Engineer: The target is the tyrosine recombinase XerD from Legionella.

Target sequence: MNHDDLLNEFRTALEKQDLSPASITSYLQGIKVFTTWVLDFYQQDVGLIEVTSNDLRAYREYISKVLRRKPATINHHIQVLKRFYAWALQAGLISADPASAIHFVKRVTTTKPQALNKEEIHALLRAAGLSTHGLSIRNYAIVQLMIQAGLRVAEVKNLILRDVVIRERSGFVTIVDGKGRKHREVPLNSVARRALTSYLETRDAIAADDSLFTTKRGVSGTVRALQQLITGLAIRANITRINVTAHTLRHTFAVQFLQANPGCLVELAMLMGHESIDTTAIYTRASKEKLAEHIERSGINIDAHHD

Starting minibinder sequence: MSLYEQLRNALEVLAEDENTELGETAREMIEVLDEMERNEGDPEAMRRLAAEFAALEEELNRVLAEGQAEDEAERAQ

This is the structural model for those sequences.
């Protein structure tokens, strides 16, 4: 089978998958770079099916040292090869995958990831549940809402009772900017809904425009007080790996959402939106139901009732 | 706010990971996104940039999946 016939079969296989046109274009461009290199490097037509793992290591070196590409670009070219040869193996065109042993390029890092891991999230929630002065249920709900919905601290501070809708199997919070103009709805997963329901049972909800989260004096707190709460809980949770702030919780949400929902960067952007002038052109009612499903998948099922 | 601005805002949250693969990939995606915004109305440029953005998004997904697997492996030990 010649290169053109092989690449046409690969293109057909890519088109049967749920891939964007841009992704298909990137894969085909990557294979073209590789085939050009094979011809130039060996001065003969080495069939793509006859390529060895050593050939692929030489190609990685070429991209790195001759083309001087950045690590993310090198890794994309490696991913292209891994997808192509995995397809060729599954299609019975080869008996062993020469790309399976090829490593991605890694950078040496000097800092730790800013997202909380699952153990740190559990510890933070447990510390919130141990809060004194009758604040445990409130603090637990604040932390869960920030982690599970990714809200900014100012957005949490400004929530009023009317903004929260909780039903048996669904719920959302409505976010309004400081000018009262822009709205987004952030779905609440089961973990956030349970935490908020428990908190709301402790409140006397006299008016729909009363603040959702209140101080011991019954009034809305400040952004600084919420930030200090999170920092204090992290100290009590003995989280020393990183400096935990309200921003850390929002970062954690973004990372966990994308880990649970690969390829959903646009959906994340909708959920984390700043001011939205006209986001209704981007999604429909069906899209809102899909966002709720994504939020349910991203939830950490951690009930931090400690013993 | 345009889709470019919303995507940039989300990527900026991820870009806060200094000196990590996640943060570096997110910063590269912001650069491509900004170039797409500047080349709006040029179909050939947009096709190339969209392919570059898609490639970086796949790299982002790989980095995120690798980090998740590492966390799970540490808990299993």
């Amino acid at each position: 089978m010649n290169h053109d016939d092989l690449l046409n079969e690969f293109r057909t296989a890519l088109e049967k998958q749920d891939l964007s046109p841009a992704s298909i274009t990137s894969y085909l461009q990557g294979i073209k770079v590789f085939t050009t290199w094979v011809l130039d490097f060996y001065q003969q037509d080495v069939g793509l099916i006859e390529v060895t793992s050593n050939d692929l290591r030489a190609y990685r070196e070429y991209i790195s040292k001759v083309l001087r590409r950045k690590p993310a670009t090198i890794n994309h070219h490696i991913q292209v090869l891994k997808r192509f040869y995995a397809w060729a193996l599954q299609a019975g065109l080869i008996s062993a995958d020469p790309a399976s042993a090829i490593h991605f390029v890694k950078r040496v890092t000097t800092t730790k990831p800013q997202a909380l891991n699952k153990e740190e999230i559990h510890a933070l929630l447990r510390a919130a549940g141990l809060s004194t002065h009758g604040l445990s249920i409130r603090n637990y709900a604040i932390v869960q809402l920030m982690i599970q919905a990714g809200l900014r601290v100012a957005e949490v501070k400004n929530l009023i009772l009317r903004d929260v809708v909780i039903r048996e199997r669904s719920g959302f919070v409505t976010i309004v900017d400081g000018k009262g103009r822009k709205h987004r709805e952030v779905p609440l997963n089961s973990v956030a809904r349970r935490a908020l329901t428990s908190y709301l049972e402790t409140r006397d909800a006299i008016a729909a425009d009363d603040s959702l989260f209140t101080t011991k004096r019954g009034v809305s707190g400040t952004v600084r007080a919420l930030q200090q709460l999170i920092t204090g809980l992290a100290i009590r949770a003995n989280i020393t790996r990183i400096n935990v702030t309200a921003h850390t919780l929002r970062h954690t949400f973004a990372v966990q959402f994308l880990q649970a929902n690969p390829g959903c960067l646009v959906e994340l952007a909708m959920l984390m939106g700043h001011e939205s002038i006209d986001t209704t052109a981007i999604y429909t009612r069906a899209s809102k139901e899909k966002l709720a499903e994504h939020i349910e998948r991203s939830g950490i099922n951690i009930d931090a009732h400690h013993d | 706010m345009s889709l470019y601005e919303q995507l940039r805002n989300a990527l900026e949250v991820l870009a806060e990971d200094e000196n990590t693969e996640l943060g570096e990939t997110a910063r590269e995606m912001i650069e491509v996104l900004d170039e797409m915004e500047r080349n709006e109305g040029d179909p050939e440029a947009m096709r190339r940039l969209a392919a570059e953005f898609a490639a970086l998004e796949e790299e982002l997904n790989r980095v995120l999946a690798e980090g998740q697997a590492e966390d799970e492996a540490e808990r299993a030990q």

Analyst: All structures and binding outcomes here are predicted from models of the complex, not measured.

Engineer: Binder Gln6 grazes target Ala269 and Ile282, and binder Asn61 rests on target Pro262. Do Gln6→Arg and Asn61→Asp weaken or strengthen binding?

Analyst: They weaken predicted binding, so the start remains the current lead. Arg6 hydrogen-bonds to target Tyr283 and Asp61 to the backbone of target Gly263. Packing lost elsewhere, including on target Val255, may outweigh those bonds.

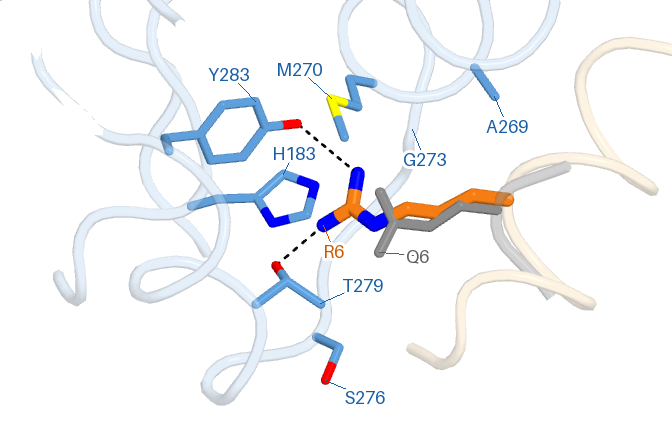
Gln6→Arg near target Ala269 and Tyr283, with the old side chain gray, the new one orange and target residues blue. The close-ups each come from a single predicted structure, whose polar contacts are dashed; the discussion ignores those that don't recur across predictions.

Engineer: Binder Ala55 touches target His76, and binder Asp71 brushes target Asn117. What happens with Ala55→Phe and Asp71→Trp?

Analyst: Binding probably deteriorates, and neither is kept. Phe55 reaches target Gln29, Val33 and His77, while Trp71 packs on Asn117. The pose shifts, perhaps to accommodate the larger side chains.

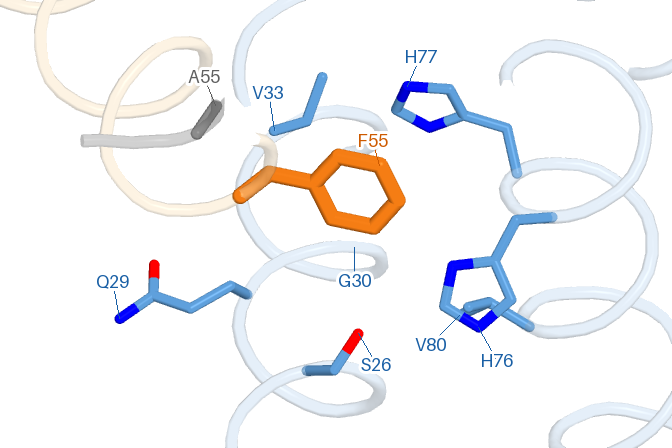
Ala55→Phe near target Gln29, Val33, His76 and His77.

Engineer: Next, Gln6→Arg comes with Val13→Thr and Glu21→Leu. Binder Val13 contacts target His251 and Met272, and Glu21 touches target Lys106. Beneficial, detrimental or neutral?

Analyst: Detrimental in the model, so the current lead stands. In a shifted pose, Arg6 lies on target Ala269 and Ile282, Thr13 keeps valine's contacts, and Leu21 meets target Arg107, Val108 and Thr111. Arginine may suit its largely nonpolar surroundings poorly, though it is never tested alone.

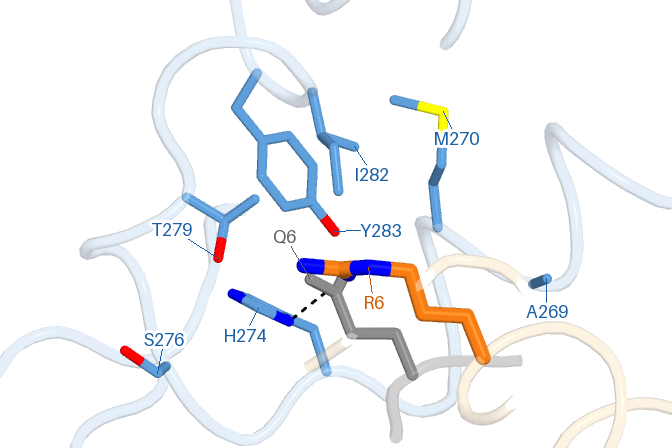
Gln6→Arg near target Ala269, Ile282 and Tyr283.

Engineer: Say whether Glu21→Leu hurts or helps when paired with Glu18→Arg. Binder Glu18 makes a backbone hydrogen bond with target Thr111.

Analyst: The pair is predicted to help and becomes the current lead. Arg18 has no stable contact, but Leu21 packs on target Arg107 and Thr110. The pose shifts, and binder Thr25 and Glu28 gain hydrogen bonds to target Arg107 and Ala72. Similar changes appear in the previous variant, suggesting that Arg6 or Thr13 is costly there, or that position 18 matters here.

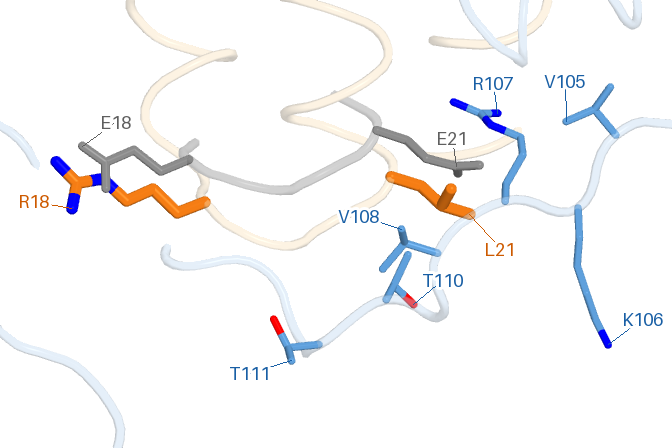
Glu21→Leu and Glu18→Arg near target Arg107, Thr110 and Thr111.

Engineer: In this pose, binder Ala55 touches target His76, Asn61 contacts target Pro262 and Gly263, and Asp71 forms a salt bridge with target Lys112. Do Ala55→Phe, Asn61→Asp and Asp71→Trp weaken or strengthen binding?

Analyst: They strengthen predicted binding, and all three carry forward. Phe55 packs on target Ala72 and His76, Asp61 keeps asparagine's contacts, and Trp71 spreads across target Lys112, Asn117 and Arg241. The two rings rank worse on the starting design, so their value may depend on the new pose or on Asp61.

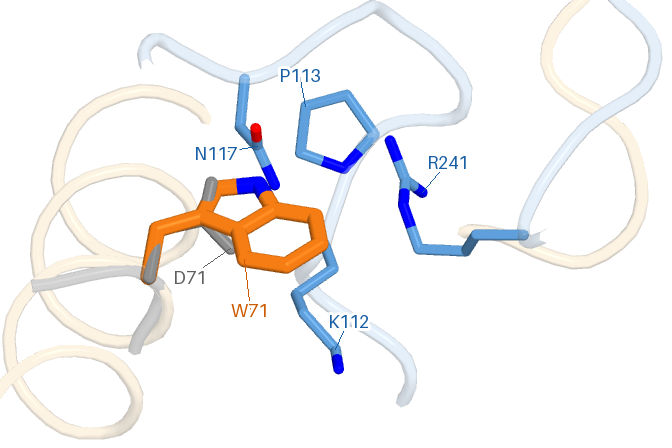
Asp71→Trp near target Lys112, Asn117 and Arg241.

Engineer: Binder Met1 lies against target His274 and Ile277, while Glu72 has no lasting contact. What happens with Met1→Gln and Glu72→Tyr?

Analyst: Binding probably declines, so both are dropped. Neither new residue holds a contact, and the loss of methionine's nonpolar packing is a plausible cause.

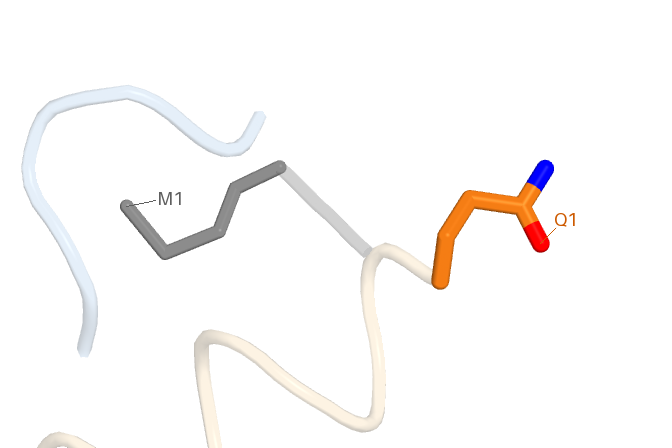
Met1→Gln, with the old binder overlaid on the new pose and no target residue near enough to draw.

Engineer: Binder Ala10 touches target Ala269. Binder Glu28 packs along target Lys70 to Ala72 and hydrogen-bonds to Ala72 and Thr73. Which label fits Ala10→Met with Glu28→Asp: beneficial, detrimental or neutral?

Analyst: Detrimental, by prediction, leaving the current lead unchanged. Met10 adds target Leu265 and Leu268, but binder Leu11 and Leu14 lose packing, which suggests crowding. The shorter Asp28 bonds to Lys70 and Thr73 but loses Ala72.

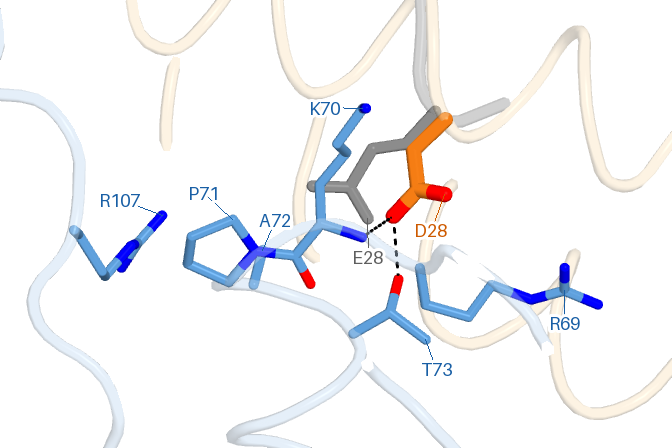
Glu28→Asp near target Lys70, Ala72 and Thr73.

Engineer: Binder Leu7 packs on target Leu265 and Val266, Asp17 hydrogen-bonds to target Gln114 and His251, and Asp61 bonds to target Gly263. Do Leu7→Ala, Asp17→Glu and Asp61→Leu hurt or help?

Analyst: They hurt modelled binding badly and are discarded. Ala7 only skims target Ala269, and Leu61 loses the hydrogen bond, while Glu17 preserves aspartate's contacts. The uncovered hydrophobic patch and missing bond could both contribute.

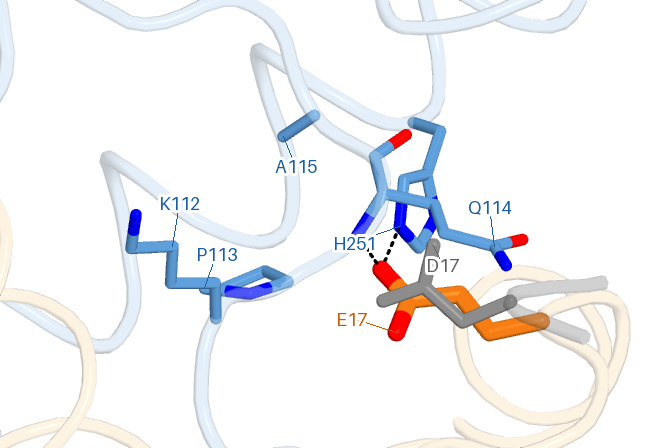
Asp17→Glu near target Pro113, Gln114 and His251.

Engineer: Binder Glu57 grazes target Leu265, Asp61 contacts target Pro262 and Gly263, and Glu70 bonds to target Thr111 and packs on Lys112. Do Glu57→Ser, Asp61→Ser and Glu70→Arg weaken or strengthen binding?

Analyst: They greatly weaken predicted binding, so none stays. Ser61 keeps the Gly263 bond but leaves Pro262, and Ser57 and Arg70 make no steady contact. Arginine's positive charge may be unwelcome near Lys112.

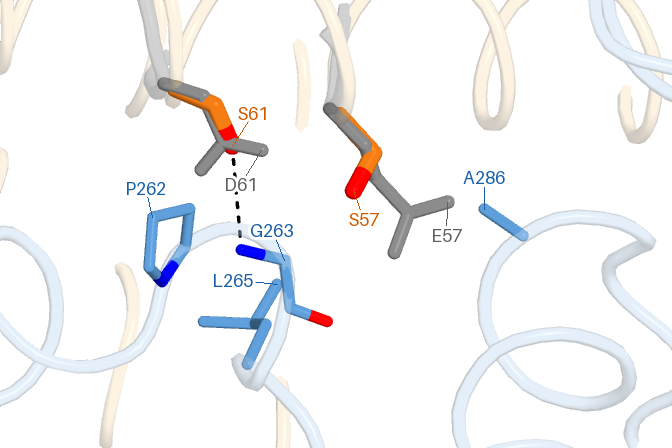
Asp61→Ser and Glu57→Ser near target Pro262, Gly263 and Leu265.

Engineer: What happens with Asp17→Glu, Arg18→Glu and Glu24→Arg? Binder Asp17 bonds to target Gln114 and His251, Arg18's backbone also bonds to Gln114, and Glu24 rests on target Val108.

Analyst: Binding probably deteriorates sharply, and the current lead holds. Glu17 again keeps its contacts, Glu18 has none that last, and Arg24 bonds to Val108's backbone. Binder Leu21 and Glu70 lose their bonds to target Thr110 and Thr111, hinting at a poorer fit along that loop.

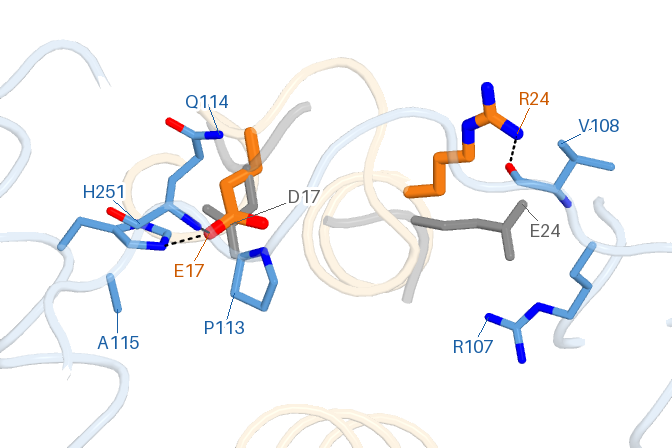
Asp17→Glu and Glu24→Arg near target Val108, Gln114 and His251.

Engineer: Binder Gln6 lightly touches target Ala269, Met270 and Ile277. Asn19 brushes target Val108 and Thr110, and Arg47 brushes target Gln29. Are Gln6→Phe, Asn19→Gly and Arg47→Ala beneficial, detrimental or neutral?

Analyst: Beneficial in the model, making this the current lead. Phe6 packs on target Ile277, Thr279 and Ile282, while Gly19 and Ala47 remain marginal contacts. A ring plausibly suits this nonpolar patch better than glutamine or arginine, although the other replacements may contribute.

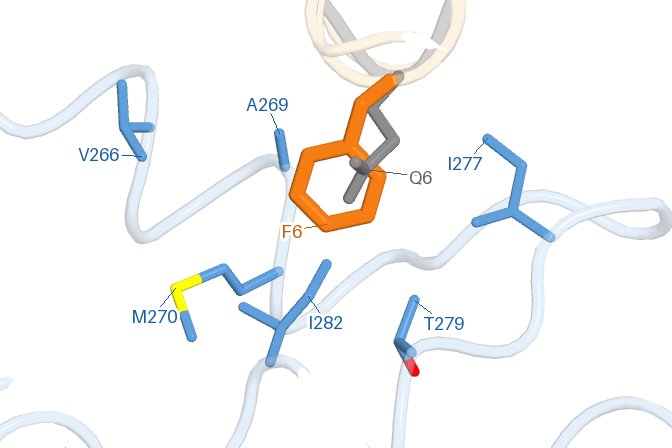
Gln6→Phe near target Ile277, Thr279 and Ile282.

Engineer: Binder Leu11 sits on target Leu265, Glu24 on target Val108, and Glu74 forms a salt bridge with target Lys112. Do Leu11→Glu, Glu24→Arg and Glu74→Arg hurt or help?

Analyst: They are predicted to hurt severely and are not kept. The model cannot place the binder reliably, so the new contacts are unknown. Putting charge against Leu265 and reversing Lys112's partner are both plausible causes.

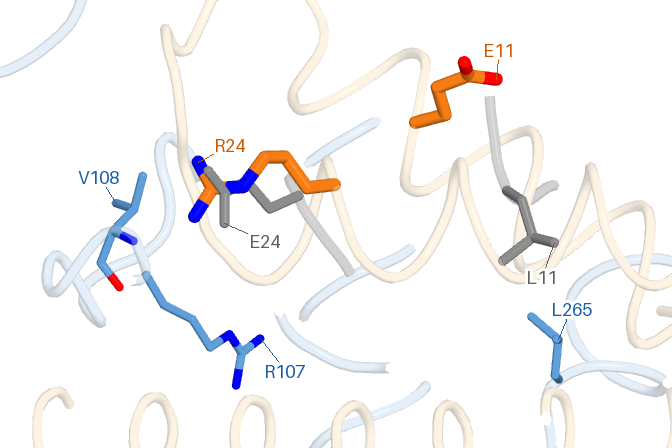
Glu24→Arg and Leu11→Glu near target Arg107, Val108 and Leu265, with the variant overlaid on the earlier pose.

Engineer: Binder Asp17 still contacts target Pro113, Gln114 and His251, and Phe55 covers target Ala72 and His76. Do Asp17→Val and Phe55→Leu weaken or strengthen binding?

Analyst: Predicted binding is far weaker, so both are dropped. Leu55 contacts target Ser26, His76 and Val80, while Val17 only packs on Gln114. Valine's side chain cannot make aspartate's hydrogen bonds, which probably contributes.

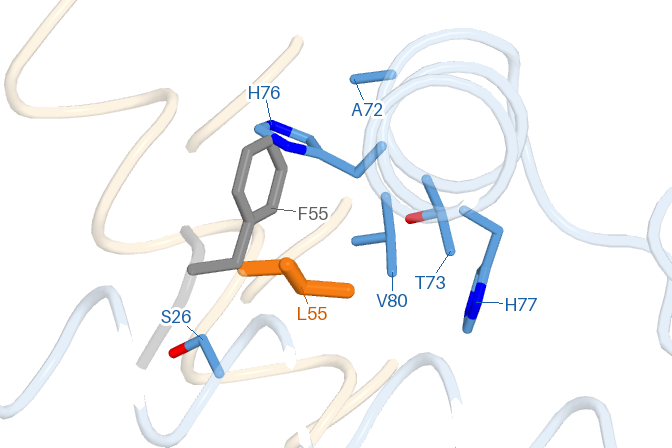
Phe55→Leu near target Ser26, Ala72, His76 and Val80.

Engineer: What happens with Asp17→Gly and Leu56→Glu? Binder Asp17 has those same partners, and Leu56 skims target Ala72 and Thr73.

Analyst: Binding probably falls steeply, and this variant is set aside too. No dependable pose emerges. Glycine removes the hydrogen-bonding side chain and may loosen the binder's loop, but Glu56 could share the blame.

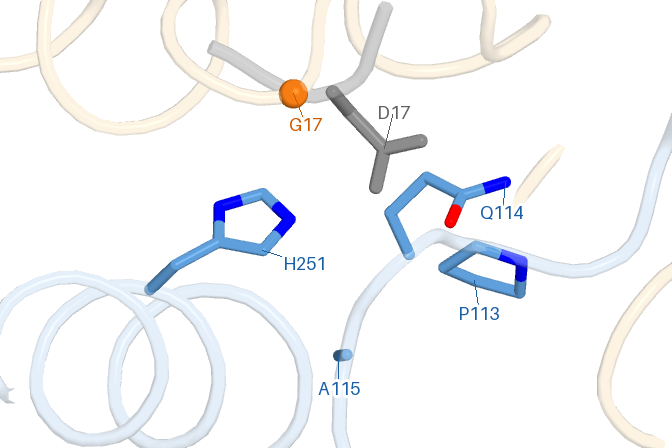
Asp17→Gly near target Pro113, Gln114 and His251, with the variant overlaid on the earlier pose.

Engineer: Which design is best overall?

Analyst: The current lead, which has a confidently modelled interface and far better predicted binding than the start. It carries Gln6→Phe, Glu18→Arg, Asn19→Gly, Glu21→Leu, Arg47→Ala, Ala55→Phe, Asn61→Asp and Asp71→Trp.

Final sequence: MSLYEFLRNALEVLAEDRGTLLGETAREMIEVLDEMERNEGDPEAMARLAAEFAFLEEELDRVLAEGQAEWEAERAQ

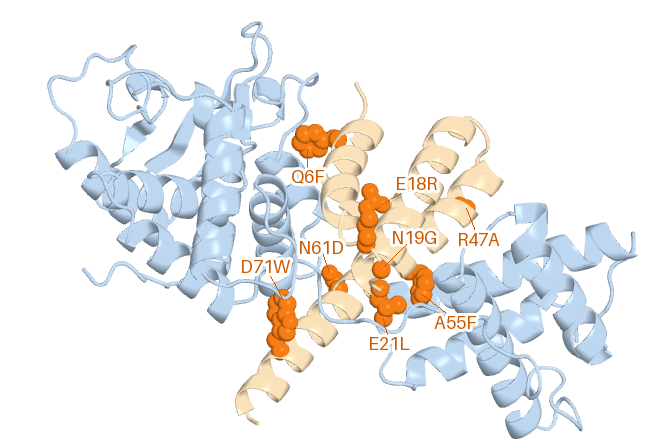
The whole final complex, with the target pale blue, the binder pale orange and side chains that differ from the start as orange spheres.

Engineer: What does this target want from a binder?

Analyst: Replacements always come in groups, so single positions are inferences. The predictions favor a nonpolar face on the binder's first helix: Phe6 on target Ile277 and Ile282, Leu7 and Leu11 on target Leu265, and a small Ala10 between them. In this pose, they also favor binder Leu21 on target Arg107 and Val108, Phe55 on target His76, and Trp71 across target Lys112 and Arg241.

Among polar residues, they favor binder Asp17 at target Gln114 and His251, Glu28 at target Ala72 and Thr73, Asp61 at target Gly263, and Glu70 and Glu74 beside target Lys112. Every variant that replaces Asp17 ranks far worse, even with glutamate, whose contacts don't explain the drop. The predictions argue against shrinking or charging the nonpolar face, and against arginine at binder positions 6, 24, 70 and 74.